# Nanobody replacements against a Nitrososphaeria tetratricopeptide repeat protein

The nanobody covers a mostly helical surface of a tetratricopeptide repeat protein from Nitrososphaeria. This surface runs from a cluster of aromatic side chains, across a serine-bearing helix, to the C-terminal tail.

Target sequence: MGFFDKLKKSVEIKQAQIDSKKNQKVLEKIPKLQKQLEENPKNFDLVYQLYGCYVDLSDSEKKIECLKKMHALKPKDSFPLSQLASIYYSEIQDSEKGKFYQDKANKINSNKFL

Starting nanobody: QVQLQESGGGLVQAGGSLRLSCTYSGQIRFNELFGWFRQAPGKERETVATIYLNGAVAQYADAVKGRFTISRDNAKDTVYLEMNSLKPEDTAVYYCASRRYSPSTTDWTNWGQGTQVTVSS

Predicted starting complex, target first:
């Protein structure tokens, strides 16, 4: 193993340690939010915070679950619909569902000034 | 904090086209929104178009629908406003702004310096 290979490996180990520490903080936060949601199941802000955790973990399924709940709690808020459209277009690559949610968001937005 | 810099304004004939650019930097998160606003002399500032950083959805003021297109280029950290079929009433200072999505407030917290668009007849 040459000098440059040893240096590259050291950098990779350091980055993996940083990533593990970030994930640990998020994984500790999720159970606290879930417990709070059991006590306050219609609290939009708690669902939104949970959504942020799943964004940090890149968990598409859990992101979709949170966004659907956010939409149900605030039907006139287009943010969850626009995020669903983005996930289906880019992460799932389902343009039919992407368009479905984009059209719903656009309809909400067209009913008010920006 | 997000920093915004507009460019691309100028003088254009009625019926012409112009593209505005807004380059952004700073602490950008998944829930960032960008908007184009305009203010004509003696009038209140008004929303022109908005876009979510991570979404495909754009919103438009009724006065610009079908003529203006908001878009983004992630590789260039830039939001665009493509303005077509320009009219003298589109004359204004155009501002780029940003905010993070919040369920409790719609305050736009970061503003560019503005770029003048003048449409002559």
């Amino acid at each position: 193993m040459g000098f440059f290979d040893k240096l590259k490996k050291s950098v990779e180990i350091k980055q993996a340690q940083i990533d593990s520490k970030k994930n640990q903080k998020v994984l500790e936060k999720i159970p606290k939010l879930q417990k709070q949601l059991e006590e306050n199941p219609k609290n939009f802000d708690l669902v939104y915070q949970l959504y942020g955790c799943y964004v940090d973990l890149s968990d598409s399924e859990k992101k979709i679950e949170c966004l659907k709940k956010m939409h149900a709690l605030k039907p006139k808020d287009s943010f969850p619909l626009s995020q669903l459209a983005s996930i289906y277009y880019s992460e799932i690559q389902d343009s039919e569902k992407g368009k479905f949610y984009q059209d719903k968001a656009n309809k909400i937005n067209s009913n008010k000034f920006l | 904090q997000v920093q915004l810099q507009e460019s691309g304004g100028g003088l254009v004939q009625a019926g012409g086209s112009l593209r505005l650019s807004c380059t952004y930097s700073g602490q950008i998160r998944f829930n960032e929104l960008f908007g184009w606003f305009r203010q004509a002399p003696g009038k209140e500032r008004e929303t022109v178009a908005t876009i979510y950083l991570n979404g495909a959805v754009a919103q438009y003021a009724d006065a610009v629908k079908g003529r203006f297109t908001i878009s983004r280029d992630n590789a260039k950290d830039t939001v665009y406003l493509e303005m077509n079929s320009l009219k003298p009433e589109d004359t204004a200072v155009y501002y780029c702004a940003s905010r993070r999505y919040s369920p409790s407030t719609t305050d736009w917290t970061n503003w560019g310096q503005g770029t003048q668009v003048t449409v002559s007849s």

All structures and binding outcomes here come from computed models of the complex, with nothing measured. Residues are numbered sequentially along each chain, without an antibody numbering scheme. Each design is made from, and compared with, the best one so far, called the parent.

## Design 1: p.Tyr101Arg

In the binder's CDR3, Tyr101 lies against target Tyr48, Asp77 and Phe79 and hydrogen-bonds to Asp77. Replacing it with arginine makes for a far worse predicted binder. The model finds no reliable placement for the nanobody. Arginine could in principle pair with Asp77, so the result suggests that charge cannot substitute for the ring's fit among aromatic neighbours.

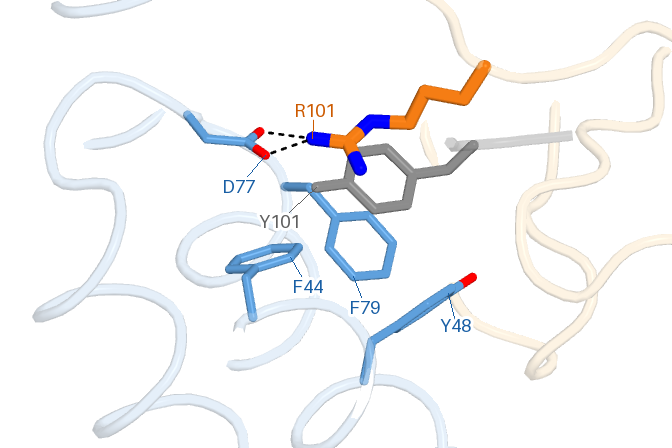
The p.Tyr101Arg replacement, with the old side chain gray, the new one orange, and target Phe44, Tyr48, Asp77 and Phe79 blue. The close-ups each come from a single predicted structure, whose polar contacts are dashed; only those that persist from model to model count as bonds in the text.

## Design 2: p.Ala56Ile

Binder Ala56, in CDR2, only grazes target Gln102. With isoleucine here, predicted binding is stronger, and this design becomes the parent. Ile56 rests on target Ala85, Ser86 and Tyr89, and its backbone hydrogen-bonds to Gln102. Binder Asn54 gives up hydrogen bonds to target Gln83 and Ser86 but now packs against Ser86. The larger side chain probably covers surface that alanine cannot reach.

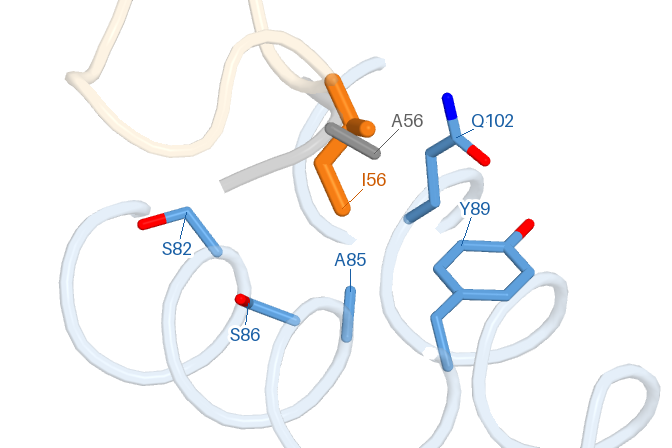
The p.Ala56Ile replacement beside target Ala85, Ser86, Tyr89 and Gln102.

## Design 3: p.Ile56Leu and p.Tyr101Leu

Leucine replaces both binder Ile56, which contacts target Ala85, Ser86 and Tyr89, and binder Tyr101, which engages target Tyr48, Asp77 and Phe79. Modelled binding is greatly diminished. No dependable complex emerges. Loss of the tyrosine would fit the first design, although the change at position 56 may also contribute.

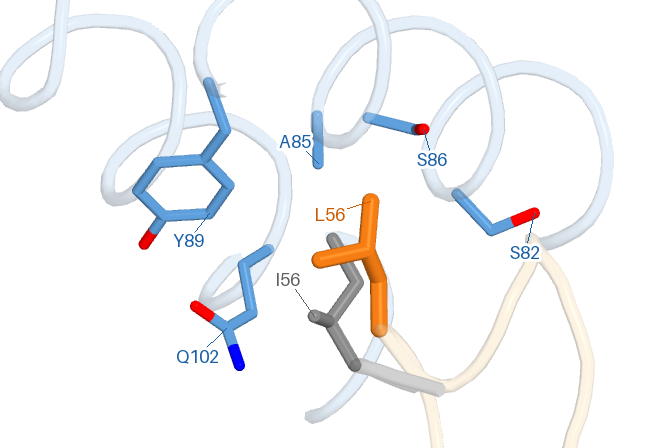
The p.Ile56Leu replacement, overlaid on the parent's pose, near target Ala85, Ser86 and Tyr89.

## Design 4: p.Asn31Arg and p.Tyr101Glu

Binder Asn31, in CDR1, hydrogen-bonds to target Tyr48 and touches Phe79, two residues that binder Tyr101 also contacts. With arginine at 31 and glutamate at 101, predicted affinity falls sharply. The nanobody's position becomes uncertain. Glutamate may be repelled by target Asp77 and arginine may be too long for its site, but their effects cannot be separated.

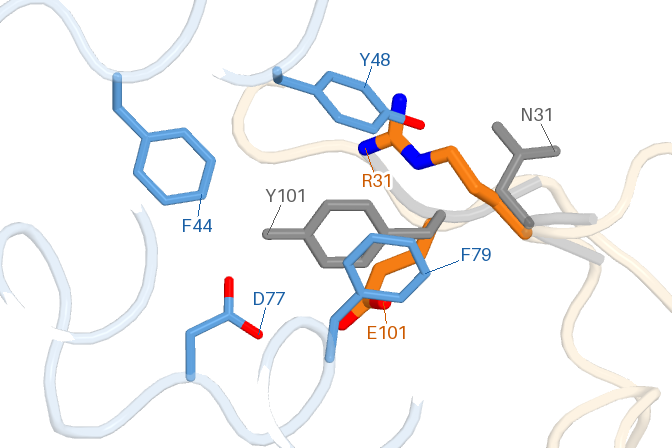
The p.Asn31Arg and p.Tyr101Glu replacements, overlaid on the parent's pose, with target Phe44, Tyr48, Asp77 and Phe79.

## Design 5: p.Val57Gly and p.Pro103Asp

Binder Val57 sits against target Ser82 and Ala105, and binder Pro103 against target Phe44 and Tyr48. The model estimates that replacing them with glycine and aspartate weakens binding. Gly57 just brushes target Asn106, while Asp103 forms a salt bridge with target Lys74.

The nanobody shifts, bringing its Glu32 to target Ser78 and the Phe79 backbone. Meanwhile its Phe30 leaves target Val55, and its Asn31 leaves target Tyr48 and Phe79. The new polar contacts apparently do not repay what is lost.

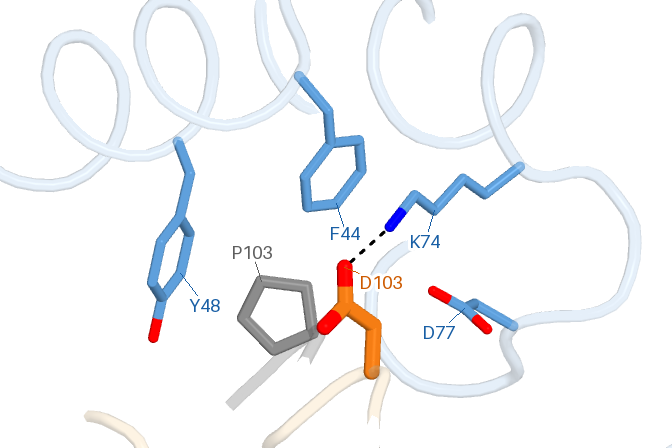
The p.Pro103Asp replacement among target Phe44, Tyr48, Lys74 and Asp77.

## Design 6: p.Ala58Gln

Binder Ala58 hydrogen-bonds through its backbone to target Asn109. Glutamine makes for an essentially unchanged binder in the prediction, so the parent stays. The bond persists, as is reasonable for one that needs no side chain. Nearby, binder Tyr52 gains a hydrogen bond to the target's Phe79 backbone, and binder Ile56 trades target Ala85, Tyr89 and Gln102 for Ser82.

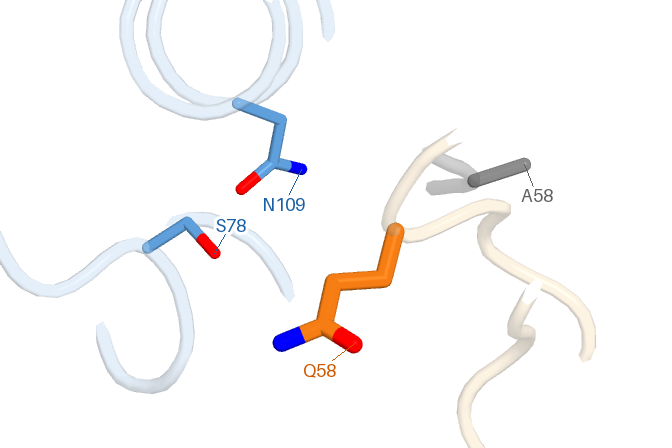
The p.Ala58Gln replacement with target Ser78 and Asn109.

## Design 7: p.Phe30Leu and p.Asn54Ser

Binder Phe30 nestles among target Tyr48, Tyr51, Gly52, Val55 and Phe79. Binder Asn54 touches target Ser86 and hydrogen-bonds to the Ser82 backbone. With leucine and serine in their places, computed binding is far weaker than the parent's. Leu30 only skims target Gln83, and Ser54 hardly reaches Ser86. Both smaller side chains seem to leave their sites underfilled, and either could be responsible.

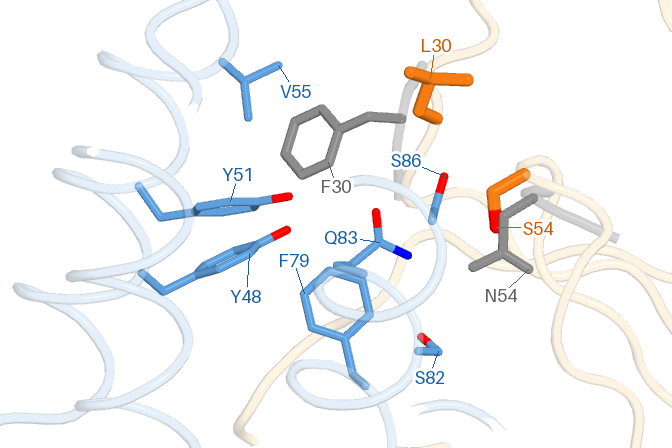
The p.Phe30Leu and p.Asn54Ser replacements near target Tyr48, Tyr51, Val55, Phe79, Gln83 and Ser86.

## Design 8: p.Phe30Asp and p.Tyr52Lys

Here charged residues replace binder Phe30, in the target's aromatic cluster, and binder Tyr52, which hydrogen-bonds to target Ser78 and leans on Phe79 and Ser82. Predicted binding is severely reduced. The model cannot place the nanobody with confidence, plausibly because two rings are lost and charges are costly to bury against this largely uncharged patch.

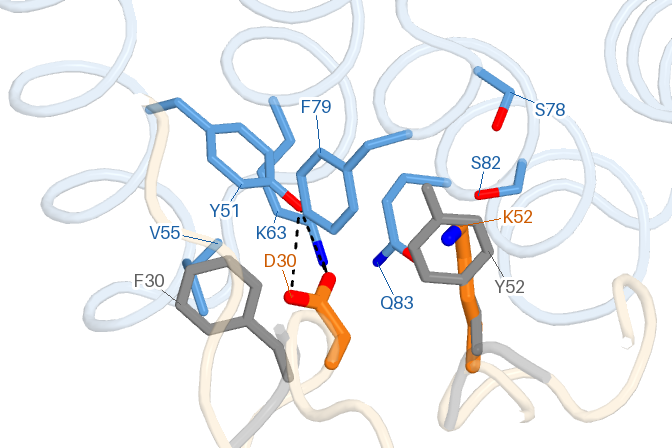
The p.Phe30Asp and p.Tyr52Lys replacements with target Tyr51, Val55, Ser78, Phe79 and Ser82.

## Design 9: p.Tyr52Lys and p.Ile56Thr

Both replacements fall in CDR2, where Tyr52 covers target Phe79 and Ser82, and Ile56 covers target Ala85, Ser86 and Tyr89. Expected affinity drops steeply. Again there is no trustworthy bound arrangement. Lysine removes a ring and threonine is smaller and more polar than isoleucine, so lost nonpolar packing at either site is a likely cause.

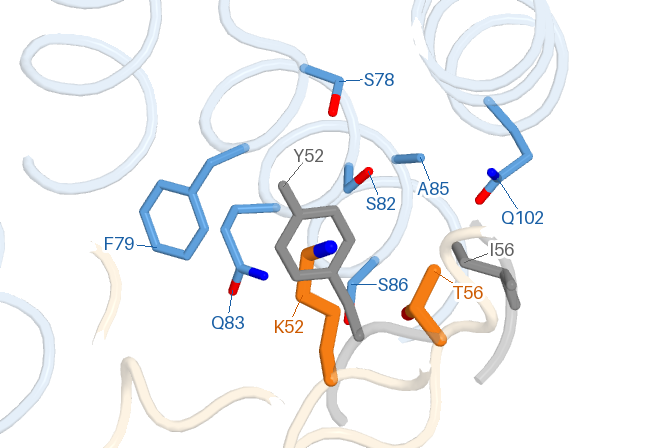
The p.Tyr52Lys and p.Ile56Thr replacements along target Ser78, Phe79, Ser82, Ala85 and Ser86.

## Design 10: p.Arg29Tyr and p.Phe30Leu

Binder Arg29 forms a salt bridge with target Asp56, beside the cluster that holds binder Phe30. The model estimates that tyrosine at 29 with leucine at 30 greatly weakens binding. It yields no convincing complex. The pair removes both a charge partner and a well-packed ring, which may together secure CDR1.

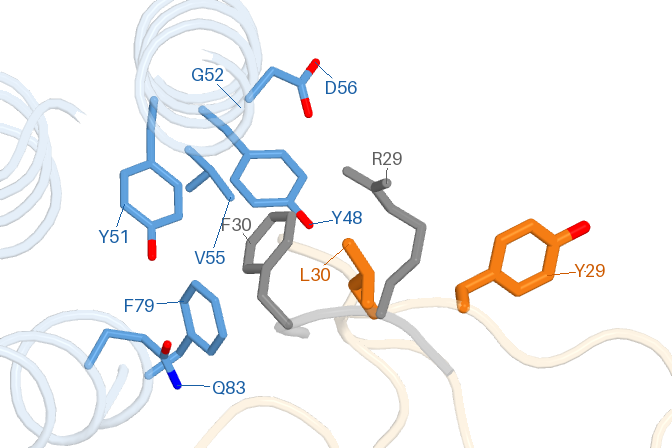
The p.Arg29Tyr and p.Phe30Leu replacements facing target Tyr48, Tyr51, Val55, Asp56 and Phe79.

## Design 11: p.Phe30Ile and p.Tyr52Asp

Binder Phe30 and Tyr52 both press on target Phe79 and its surroundings. Isoleucine and aspartate in their places make for a much poorer predicted binder. Ile30 has only a glancing contact with target Gln83, while Asp52 hydrogen-bonds to target Ser82. The nanobody moves and its Arg29 loses the salt bridge, although its Thr47 and Ile56 gain packing on target Phe113 and Gln102, respectively. These peripheral gains seem a poor exchange for two central rings.

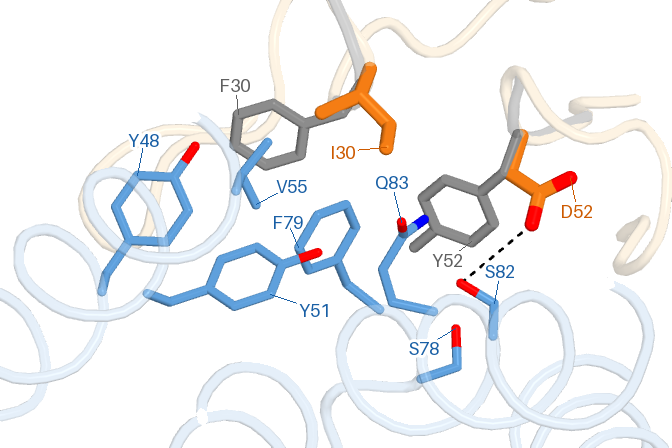
The p.Phe30Ile and p.Tyr52Asp replacements with target Tyr48, Tyr51, Phe79, Ser82 and Gln83.

## Design 12: p.Tyr52Trp and p.Ala58Gln

Binder Tyr52 contacts target Ser78, Phe79 and Ser82, and the backbone of binder Ala58 bonds to target Asn109. With tryptophan and glutamine, modelled binding is far stronger than the parent's, and both replacements are carried forward alongside Ile56.

Trp52 keeps the packing on target Phe79 and Ser82 and hydrogen-bonds to Ser82 in place of Ser78. Gln58 retains the backbone bond. Binder Ile56 gains target Ser82 but loses its bond to Gln102, and binder Val57 leaves target Ser82 and Ala105. Since p.Ala58Gln alone changes little, tryptophan probably drives the gain, offering a broader ring that still donates a hydrogen bond.

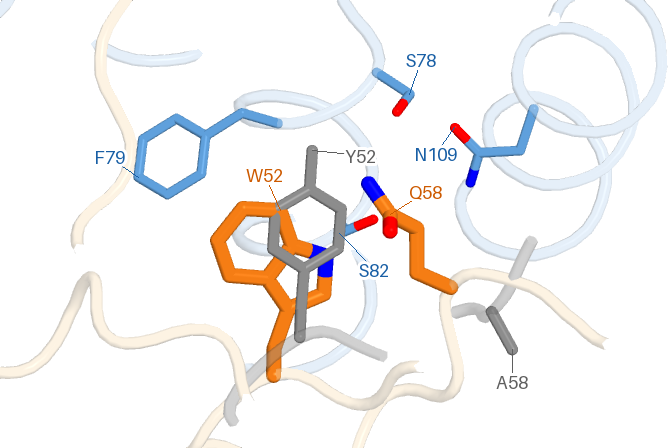
The p.Tyr52Trp and p.Ala58Gln replacements with target Ser78, Phe79, Ser82 and Asn109.

## Design 13: p.Leu53Ile

Here isoleucine replaces binder Leu53, a CDR2 residue with no consistent target contact. Predicted binding is essentially unaffected, and the parent is kept. Ile53 likewise stays off the target. Binder Phe30 picks up contact with target Phe79, without evident benefit.

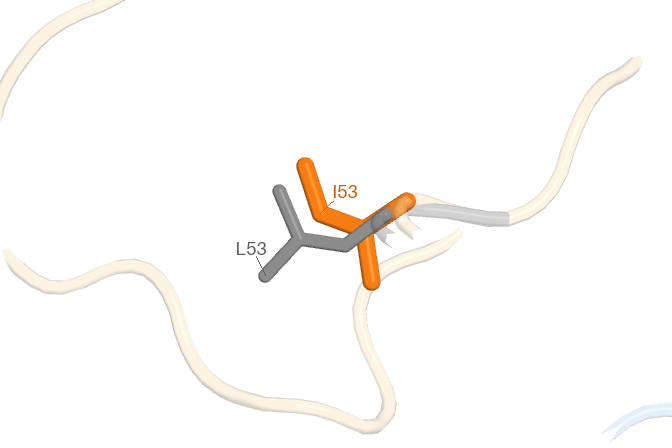
The p.Leu53Ile replacement, with no target residue near enough to draw.

## Design 14: p.Thr105Ser

Binder Thr105, in CDR3, has no lasting contact with the target. The serine variant's computed affinity is about the same, and the replacement is not retained. Ser105 also finds no steady partner, suggesting that the lost methyl group matters little to the interface.

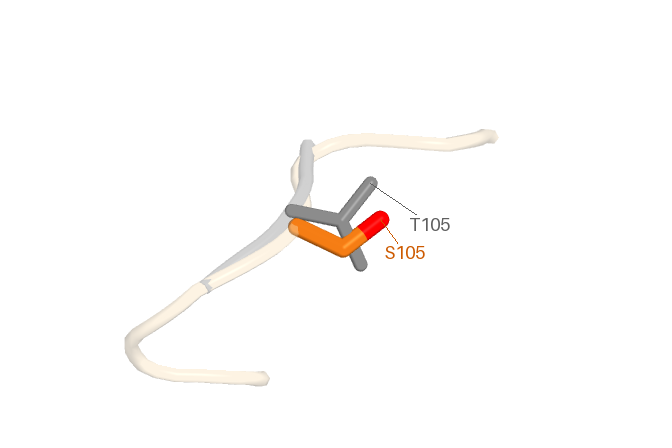
The p.Thr105Ser replacement, with no target residue within drawing range.

## Design 15: p.Asn31Leu

Binder Asn31 hydrogen-bonds to target Tyr48 and lies against Phe79. The model estimates that leucine diminishes binding greatly. Leu31 makes no stable contact, and neighbouring Phe30 loses target Gly52 and Val55. Leucine is similar in size but lacks the amide, so asparagine's compact, hydrogen-bonding side chain probably helps seat CDR1.

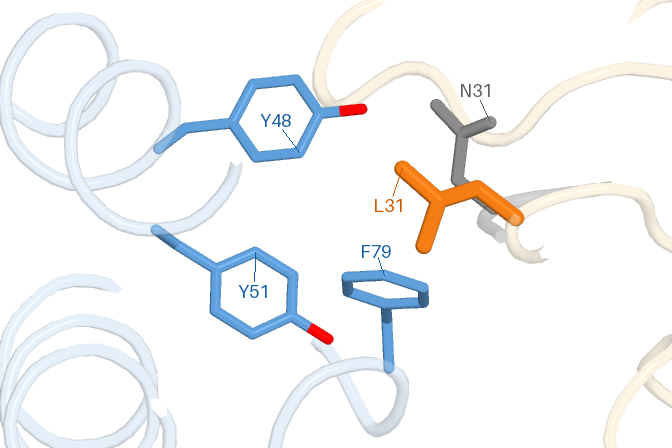
The p.Asn31Leu replacement beside target Tyr48, Tyr51 and Phe79.

## Design 16: p.Leu53Ile and p.Asp107Thr

Neither Leu53 nor Asp107, in the binder's CDR2 and CDR3, consistently touches the target. Isoleucine and threonine there make for a better predicted binder, and both are kept. Neither new residue engages the target, although binder Phe30 again gains target Phe79. Because p.Leu53Ile alone gives that contact without improvement, the gain points to p.Asp107Thr or the combination. The contacts do not explain it.

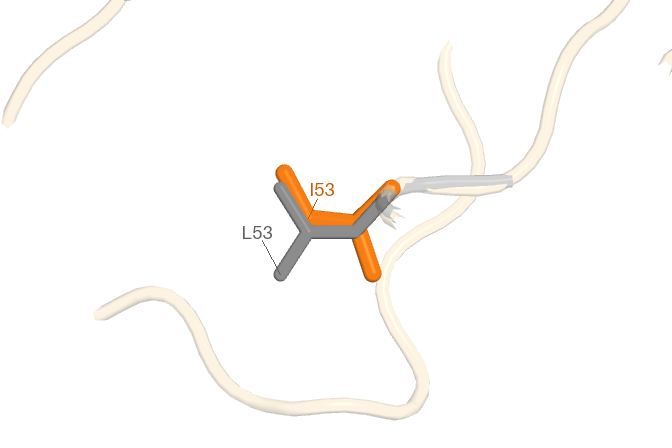
The p.Leu53Ile replacement, with no target residue close enough to show.

## What the predictions favor

The best design overall is design 16, which carries p.Tyr52Trp, p.Leu53Ile, p.Ala56Ile, p.Ala58Gln and p.Asp107Thr. Its predicted binding is far better than the starting nanobody's, and its interface is modelled with confidence.

Final nanobody: QVQLQESGGGLVQAGGSLRLSCTYSGQIRFNELFGWFRQAPGKERETVATIWINGIVQQYADAVKGRFTISRDNAKDTVYLEMNSLKPEDTAVYYCASRRYSPSTTTWTNWGQGTQVTVSS

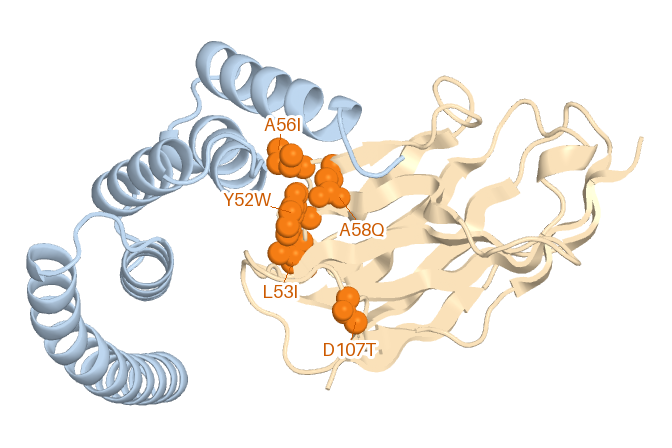
The whole final complex, with the target pale blue, the binder pale orange, and side chains that differ from the start as orange spheres.

The predictions favor aromatic side chains at binder positions 30, 52 and 101, all gathered around target Phe79. Tyrosine at 101 adds a hydrogen bond to target Asp77, and tryptophan at 52 adds one to target Ser82. Phenylalanine is favored at 30, though every replacement there comes paired with another. Position 31 prefers asparagine, bonded to target Tyr48, and position 56 prefers isoleucine to alanine, reaching target Ser86 and Tyr89.

At the edges, the best model keeps binder Arg29 paired with target Asp56, binder Asn54 on target Ser86, and binder Pro103 against target Phe44 and Lys74. The binder's Gln58 backbone bonds to target Asn109, and its Gln59 holds the tail at target Asn109, Lys112 and Leu114. Binder positions 53, 58 and 105 tolerate the single replacements tried, and Thr107 is favored in the company of Ile53.

The predictions disfavor trading the central rings for charged or aliphatic side chains, removing the amide at 31, and giving up established packing for a new salt bridge.